User: The target is ParE, a plasmid stabilization system protein from Eubacteriales. Where does this nanobody sit on it?

Target sequence: MKYKIQHTLEAEEDLFQLAYYMIKEFQNSGAAEYFLNCYYQKAESLETFPFGYRGVSFEYRGYEIRLKPYDTYNIFFVVDTETQTVTILRVLKDRQDWAAILFEDDEYHFK

Starting nanobody: EVQLVESGGGTVQPGGSLRLSCEVSGTTFRIRSTGWDRQAPGKQRELVATIFRRGSIKYADSVKGRFAISRDKDKNTVYLEMNNLKPEDTAVYYCDVIRGSGIIEFGLESWGQGTQVTVSS

Predicted starting complex, target first:
Amino acid sequence: MKYKIQHTLEAEEDLFQLAYYMIKEFQNSGAAEYFLNCYYQKAESLETFPFGYRGVSFEYRGYEIRLKPYDTYNIFFVVDTETQTVTILRVLKDRQDWAAILFEDDEYHFK
Amino acid sequence: EVQLVESGGGTVQPGGSLRLSCEVSGTTFRIRSTGWDRQAPGKQRELVATIFRRGSIKYADSVKGRFAISRDKDKNTVYLEMNNLKPEDTAVYYCDVIRGSGIIEFGLESWGQGTQVTVSS
């Protein structure tokens, strides 16, 4: 069974800002490209066993928010079993105050 | 196409202040970030400050606490308030815009012609 993966605009902006930091502050476009390629490989693992990752104490529209750690980042997502869709809500650094960010978010946007 | 017009540069004494402006014209569709880079003689261009589409701000460590970036969306203008200027801040300052439609697009950066900031006694 495979789930579709989709990203909110907020998650896409998170990824842009992470890559932006590597390009502009460290002048290292190769590291940014490597980061994005690795990110997508890690995100693709959610296609098969998204429930294998622990929930956090927040919900989005009745769905439990789950966390997949990767390197120094955390992928925050929800799973809709009726549509077989994983929605990635945010991609945040491990040291960010992600609990505060997730607590304040109550609306996410799609393309 | 995006056109960028910088203004506000000049010569000031150490400890002085300047306010740079960048007026953005043409299409503003899909602007992901607007900000300022600088390049001093004999040095590489470096990030100074940027404001992202959703409002978060990033500063170079060397200017934190002294510079403030802001945006007036009604005027399509981004400002850099530079306070407590030091001789090390002497450079050409460039307004910089990145546009894009997805997270894998990095190549839609545009720069202005630059404005000179000189800090000398």

Reply: It covers a mostly helical surface, where the target's aromatic Phe16 and Tyr20 lie between an acidic patch (Glu10, Glu12, Glu13) and Lys24. All structures and binding effects here are computed, not measured. Numbering is sequential along each chain and follows no antibody scheme.

User: What does the swap S33T do in the binder's CDR1?

Reply: Predicted binding is weaker than for the starting design. Ser33 only grazes the target's Phe16 and Tyr20. With threonine's extra methyl group, the model finds no reliable placement for the binder, so the cause is unclear.

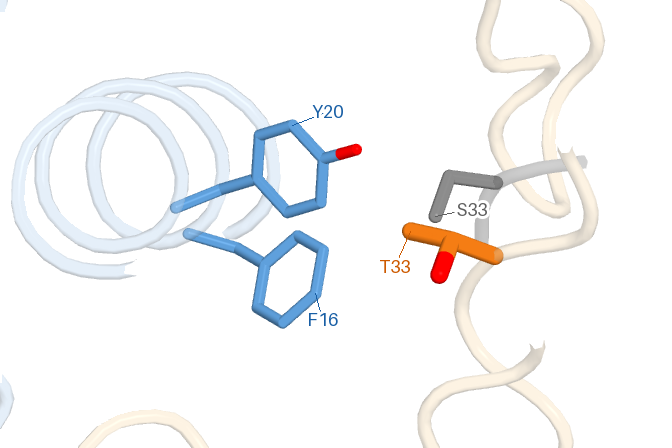
S33T beside target Phe16 and Tyr20, with the old side chain gray, the new one orange and target residues blue. Here and below, any dashes link polar atoms that lie close in one sampled model; a bond that most other predictions lack is treated as absent in the text.

User: And S101E, in CDR3?

Reply: This candidate scores above the start and becomes the incumbent. Neither serine nor glutamate holds a steady target contact here. The binder's Arg53 gains a salt bridge to target Glu13, so the benefit may be indirect.

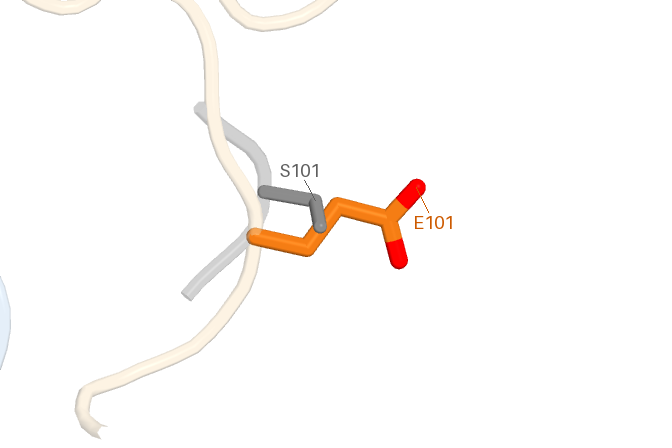
S101E, with no target residue near enough to draw.

User: What about S56V in CDR2?

Reply: It is predicted to be neutral, so the incumbent stays. Ser56 hydrogen-bonds to the target's Gln17, whereas valine rests against it, apparently an even trade.

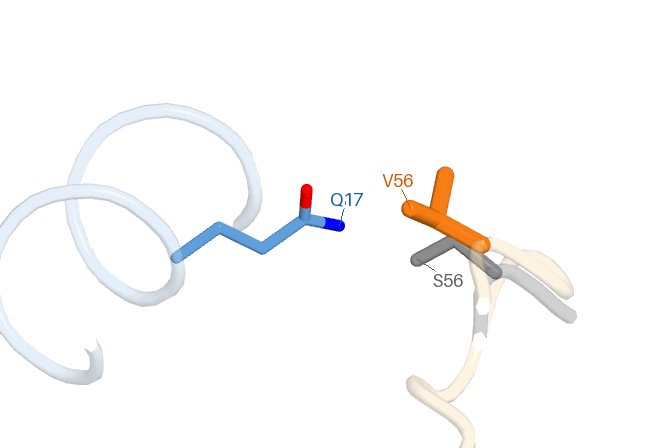
S56V beside target Gln17.

User: How does F52L fare, in the same loop?

Reply: Computed binding goes down sharply. Phe52 lies against the target's Phe16, Gln17 and Tyr20, and the leucine candidate cannot be placed with confidence. Leucine is also hydrophobic, which suggests that the ring's size and flat shape matter.

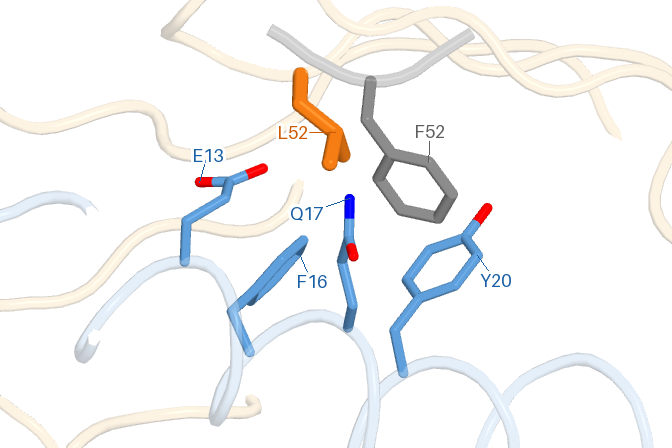
F52L among target Glu13, Phe16, Gln17 and Tyr20.

User: What happens next door with R53S?

Reply: Predicted binding is stronger, and the swap joins S101E in the incumbent. Arginine's salt bridge to target Glu13 gives way to hydrogen bonds with that residue, including one through the backbone. Elsewhere, binder Arg30 gains a salt bridge to target Glu12, while binder Thr50 loses its hydrogen bond to target Tyr20. A small polar residue may fit the acidic patch more closely.

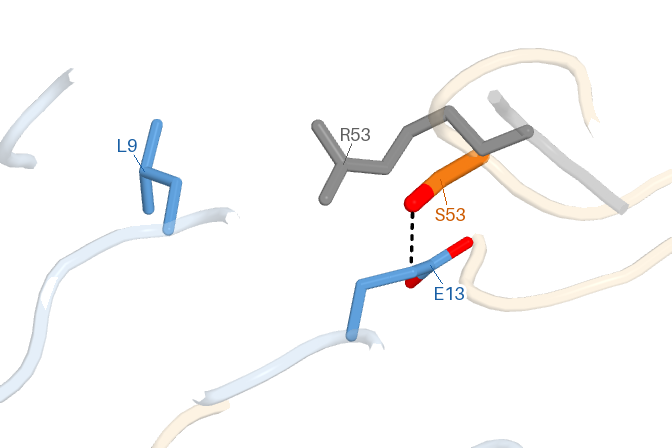
R53S beside target Leu9 and Glu13.

User: What does S33T do on this background?

Reply: It scores below the incumbent. Ser33 now sits against target Phe16, and threonine reaches Tyr20 too. The binder gains a salt bridge from Arg32 to target Glu13, but loses Arg30's bridge to Glu12 and Ile104's contact with target Tyr40. The added bulk may shift the neighbouring loops.

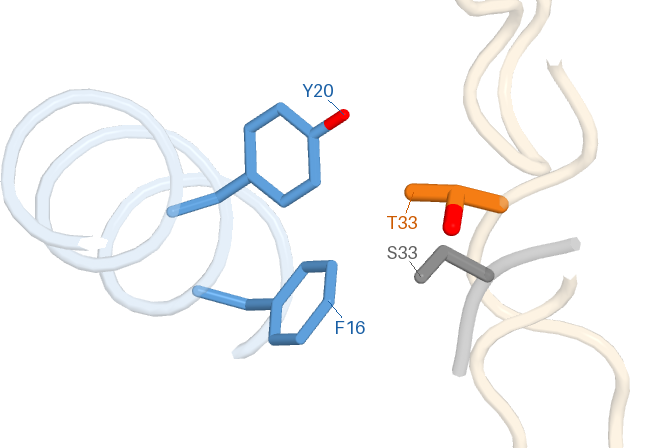
S33T near target Phe16 and Tyr20.

User: And I98L, in CDR3?

Reply: The swap is predicted to be deleterious. Both isomers touch the target's Phe16 and Tyr20, but binder Arg30 and Lys58 lose their salt bridges to target Glu12 and Glu25, and Ser53 loses a hydrogen bond to Glu13. Different branching perhaps changes how the whole binder sits.

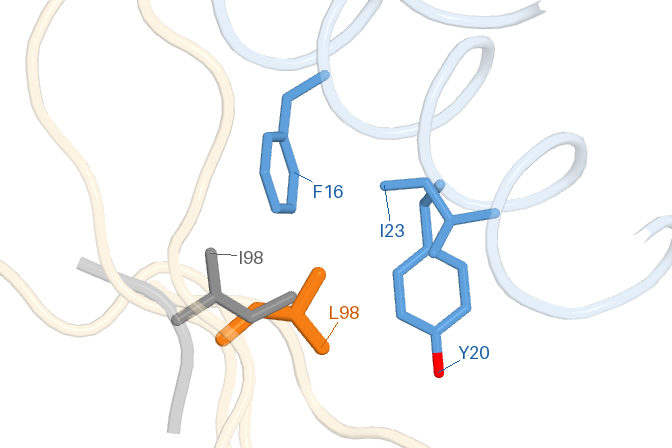
I98L with target Phe16, Tyr20 and Ile23.

User: What comes of E101D?

Reply: Computed binding is about level, and Glu101 is kept. In the incumbent it forms a salt bridge with target Lys111, which the shorter aspartate hardly reaches. Binder Thr50 regains its hydrogen bond to Tyr20, so either that compensates or the bridge contributes little.

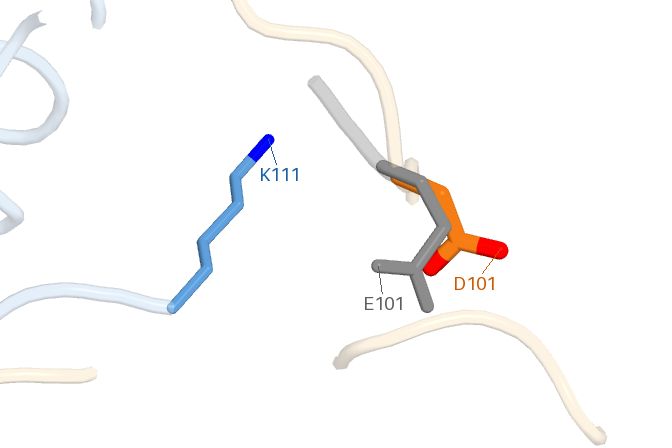
E101D beside target Lys111.

User: How about S33G?

Reply: This candidate is far less likely to bind, by the model. Glycine removes the side chain that meets target Phe16, and no dependable complex emerges. It may also loosen CDR1. Since threonine loses too, serine seems to be the size that fits.

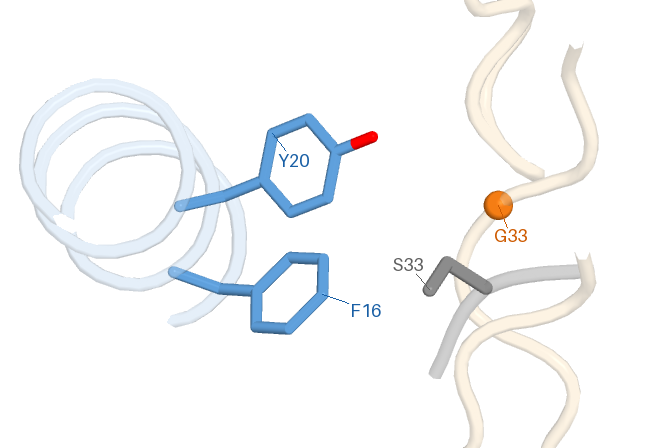
S33G next to target Phe16 and Tyr20.

User: What does R54Y do in CDR2?

Reply: Predicted binding is weaker. Arg54 lies along the target's Leu9, Glu10 and Glu13, with a salt bridge to Glu10, a backbone hydrogen bond to Glu13 and a hydrogen bond to target His109. Tyrosine keeps only the packing against Leu9 and Glu13, so its rigid ring may fit poorly.

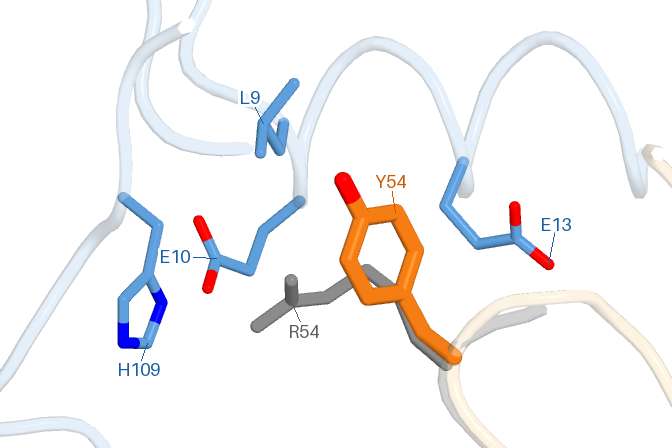
R54Y among target Leu9, Glu10, Glu13 and His109.

User: And I98A?

Reply: Computed binding goes down. Alanine still touches target Tyr20 but misses Phe16, as binder Ser33 now does too. The binder's Arg30 and Lys58 salt bridges disappear, though Arg32 gains one to target Glu13. The short side chain probably leaves a gap over the aromatic pair.

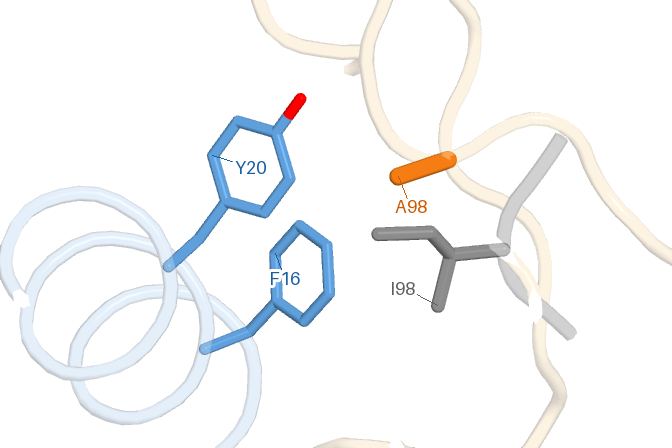
I98A beside target Phe16 and Tyr20.

User: What about I98E?

Reply: It scores far below the incumbent. Isoleucine covers the target's Phe16 and Tyr20, while the glutamate candidate has no trustworthy pose. Burying a charge against those rings is likely to be costly.

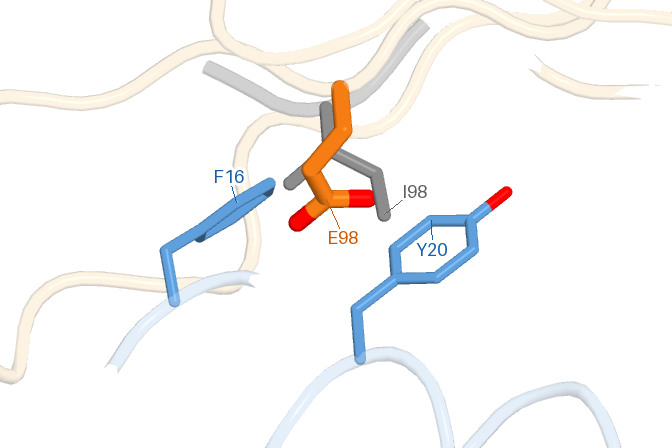
I98E beside target Phe16 and Tyr20.

User: How does F52D fare?

Reply: It is predicted to be strongly deleterious. The ring that meets target Phe16, Gln17 and Tyr20 becomes a short, charged group, and the model cannot settle on a complex. As with leucine, losing the broad aromatic surface is the plausible cause.

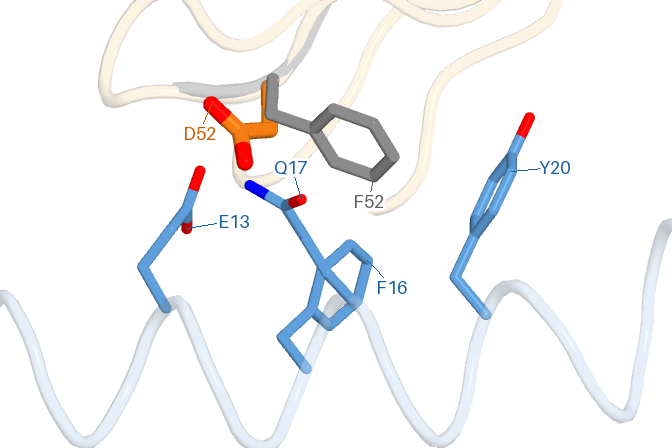
F52D laid onto the earlier design's pose, with target Glu13, Phe16, Gln17 and Tyr20.

User: What happens with E109D, in the binder's CDR3?

Reply: The candidate is less likely to bind, by the model. Glu109 forms a salt bridge with target Lys24, which aspartate only brushes, suggesting that reach matters as well as charge. The binder also loses its Arg30 and Lys58 bridges and a Ser53 hydrogen bond, although Thr50 bonds to Tyr20 again and Phe106 picks up target Ala32 and Leu36.

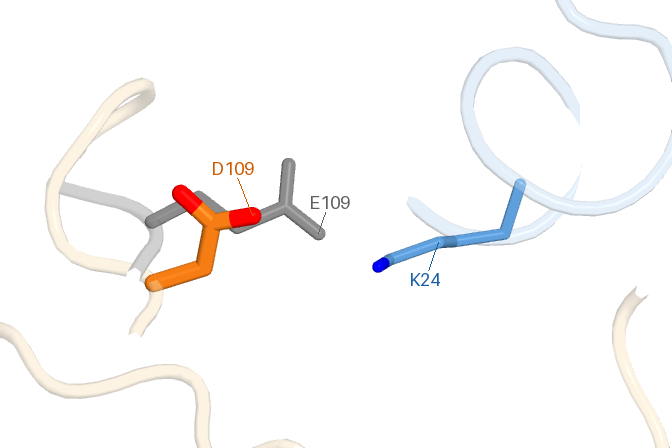
E109D beside target Lys24.

User: And D96F, in the same loop?

Reply: Predicted binding is much weaker. Asp96 also pairs with target Lys24, and with phenylalanine the binder's position becomes uncertain. The lost charge, the added bulk or both could be responsible.

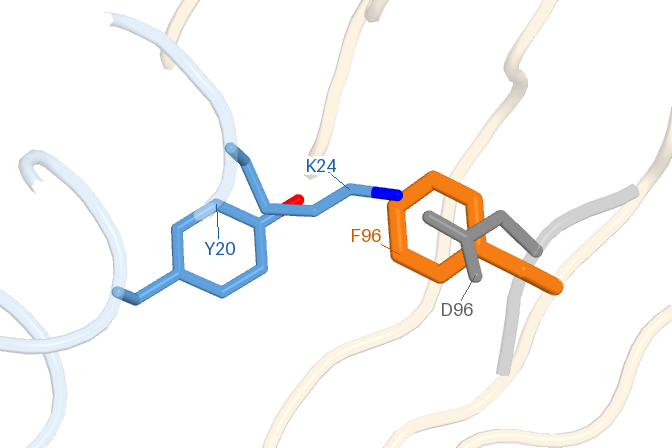
D96F near target Tyr20 and Lys24.

User: What does R54L do?

Reply: Computed binding goes up, making this the incumbent. Leucine gives up arginine's salt bridge to target Glu10 and hydrogen bond to His109. Unlike tyrosine, it keeps the packing across Leu9, Glu10 and Glu13 and the backbone hydrogen bond to Glu13. Binder Glu101 also gains a backbone hydrogen bond to target Lys111. Position 54 seems to depend more on aliphatic fit than on positive charge.

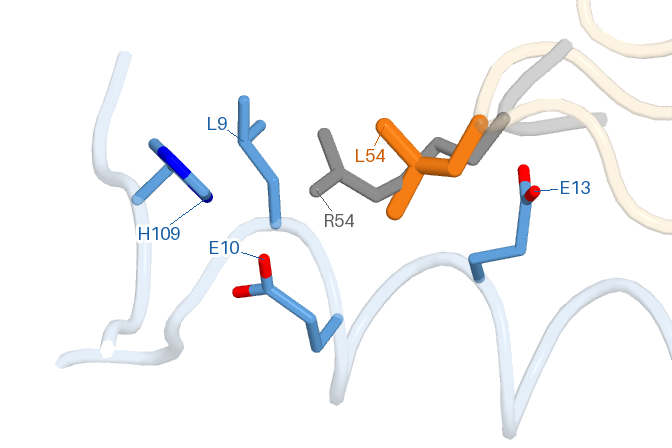
R54L among target Leu9, Glu10, Glu13 and His109.

User: Which design is best overall?

Reply: S101E+R53S+R54L scores far above the start, with a moderately confident predicted interface.

Final sequence: EVQLVESGGGTVQPGGSLRLSCEVSGTTFRIRSTGWDRQAPGKQRELVATIFSLGSIKYADSVKGRFAISRDKDKNTVYLEMNNLKPEDTAVYYCDVIRGEGIIEFGLESWGQGTQVTVSS

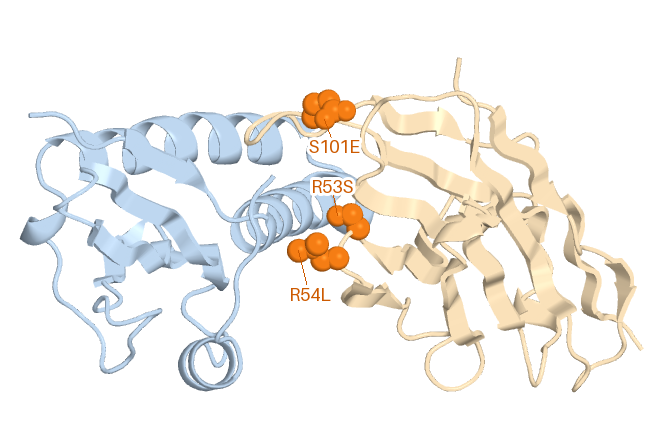
The final complex, with the target pale blue, the binder pale orange and the side chains changed by S101E+R53S+R54L as orange spheres.

User: What does this target want from a binder?

Reply: The predictions favor a close-fitting cover over the target's Phe16 and Tyr20: an aromatic ring at binder position 52, isoleucine at 98 and serine at 33. Binder Phe106 sits there too, though no swap tests it. Target Lys24 is met by acidic side chains, namely Asp96, the longer Glu109 and the untested framework Asp37.

At the target's acidic patch, the model prefers a small hydrogen-bonding serine at binder position 53 and an aliphatic leucine at 54 to arginines, despite their complementary charge. Position 101 accepts either acidic residue, and 56 takes serine or valine.

The predictions argue against removing the ring at 52, resizing 33, putting tyrosine at 54, and reshaping, shrinking or charging 98. Around Lys24, they disfavor shortening Glu109 or trading Asp96 for a bulky hydrophobic residue.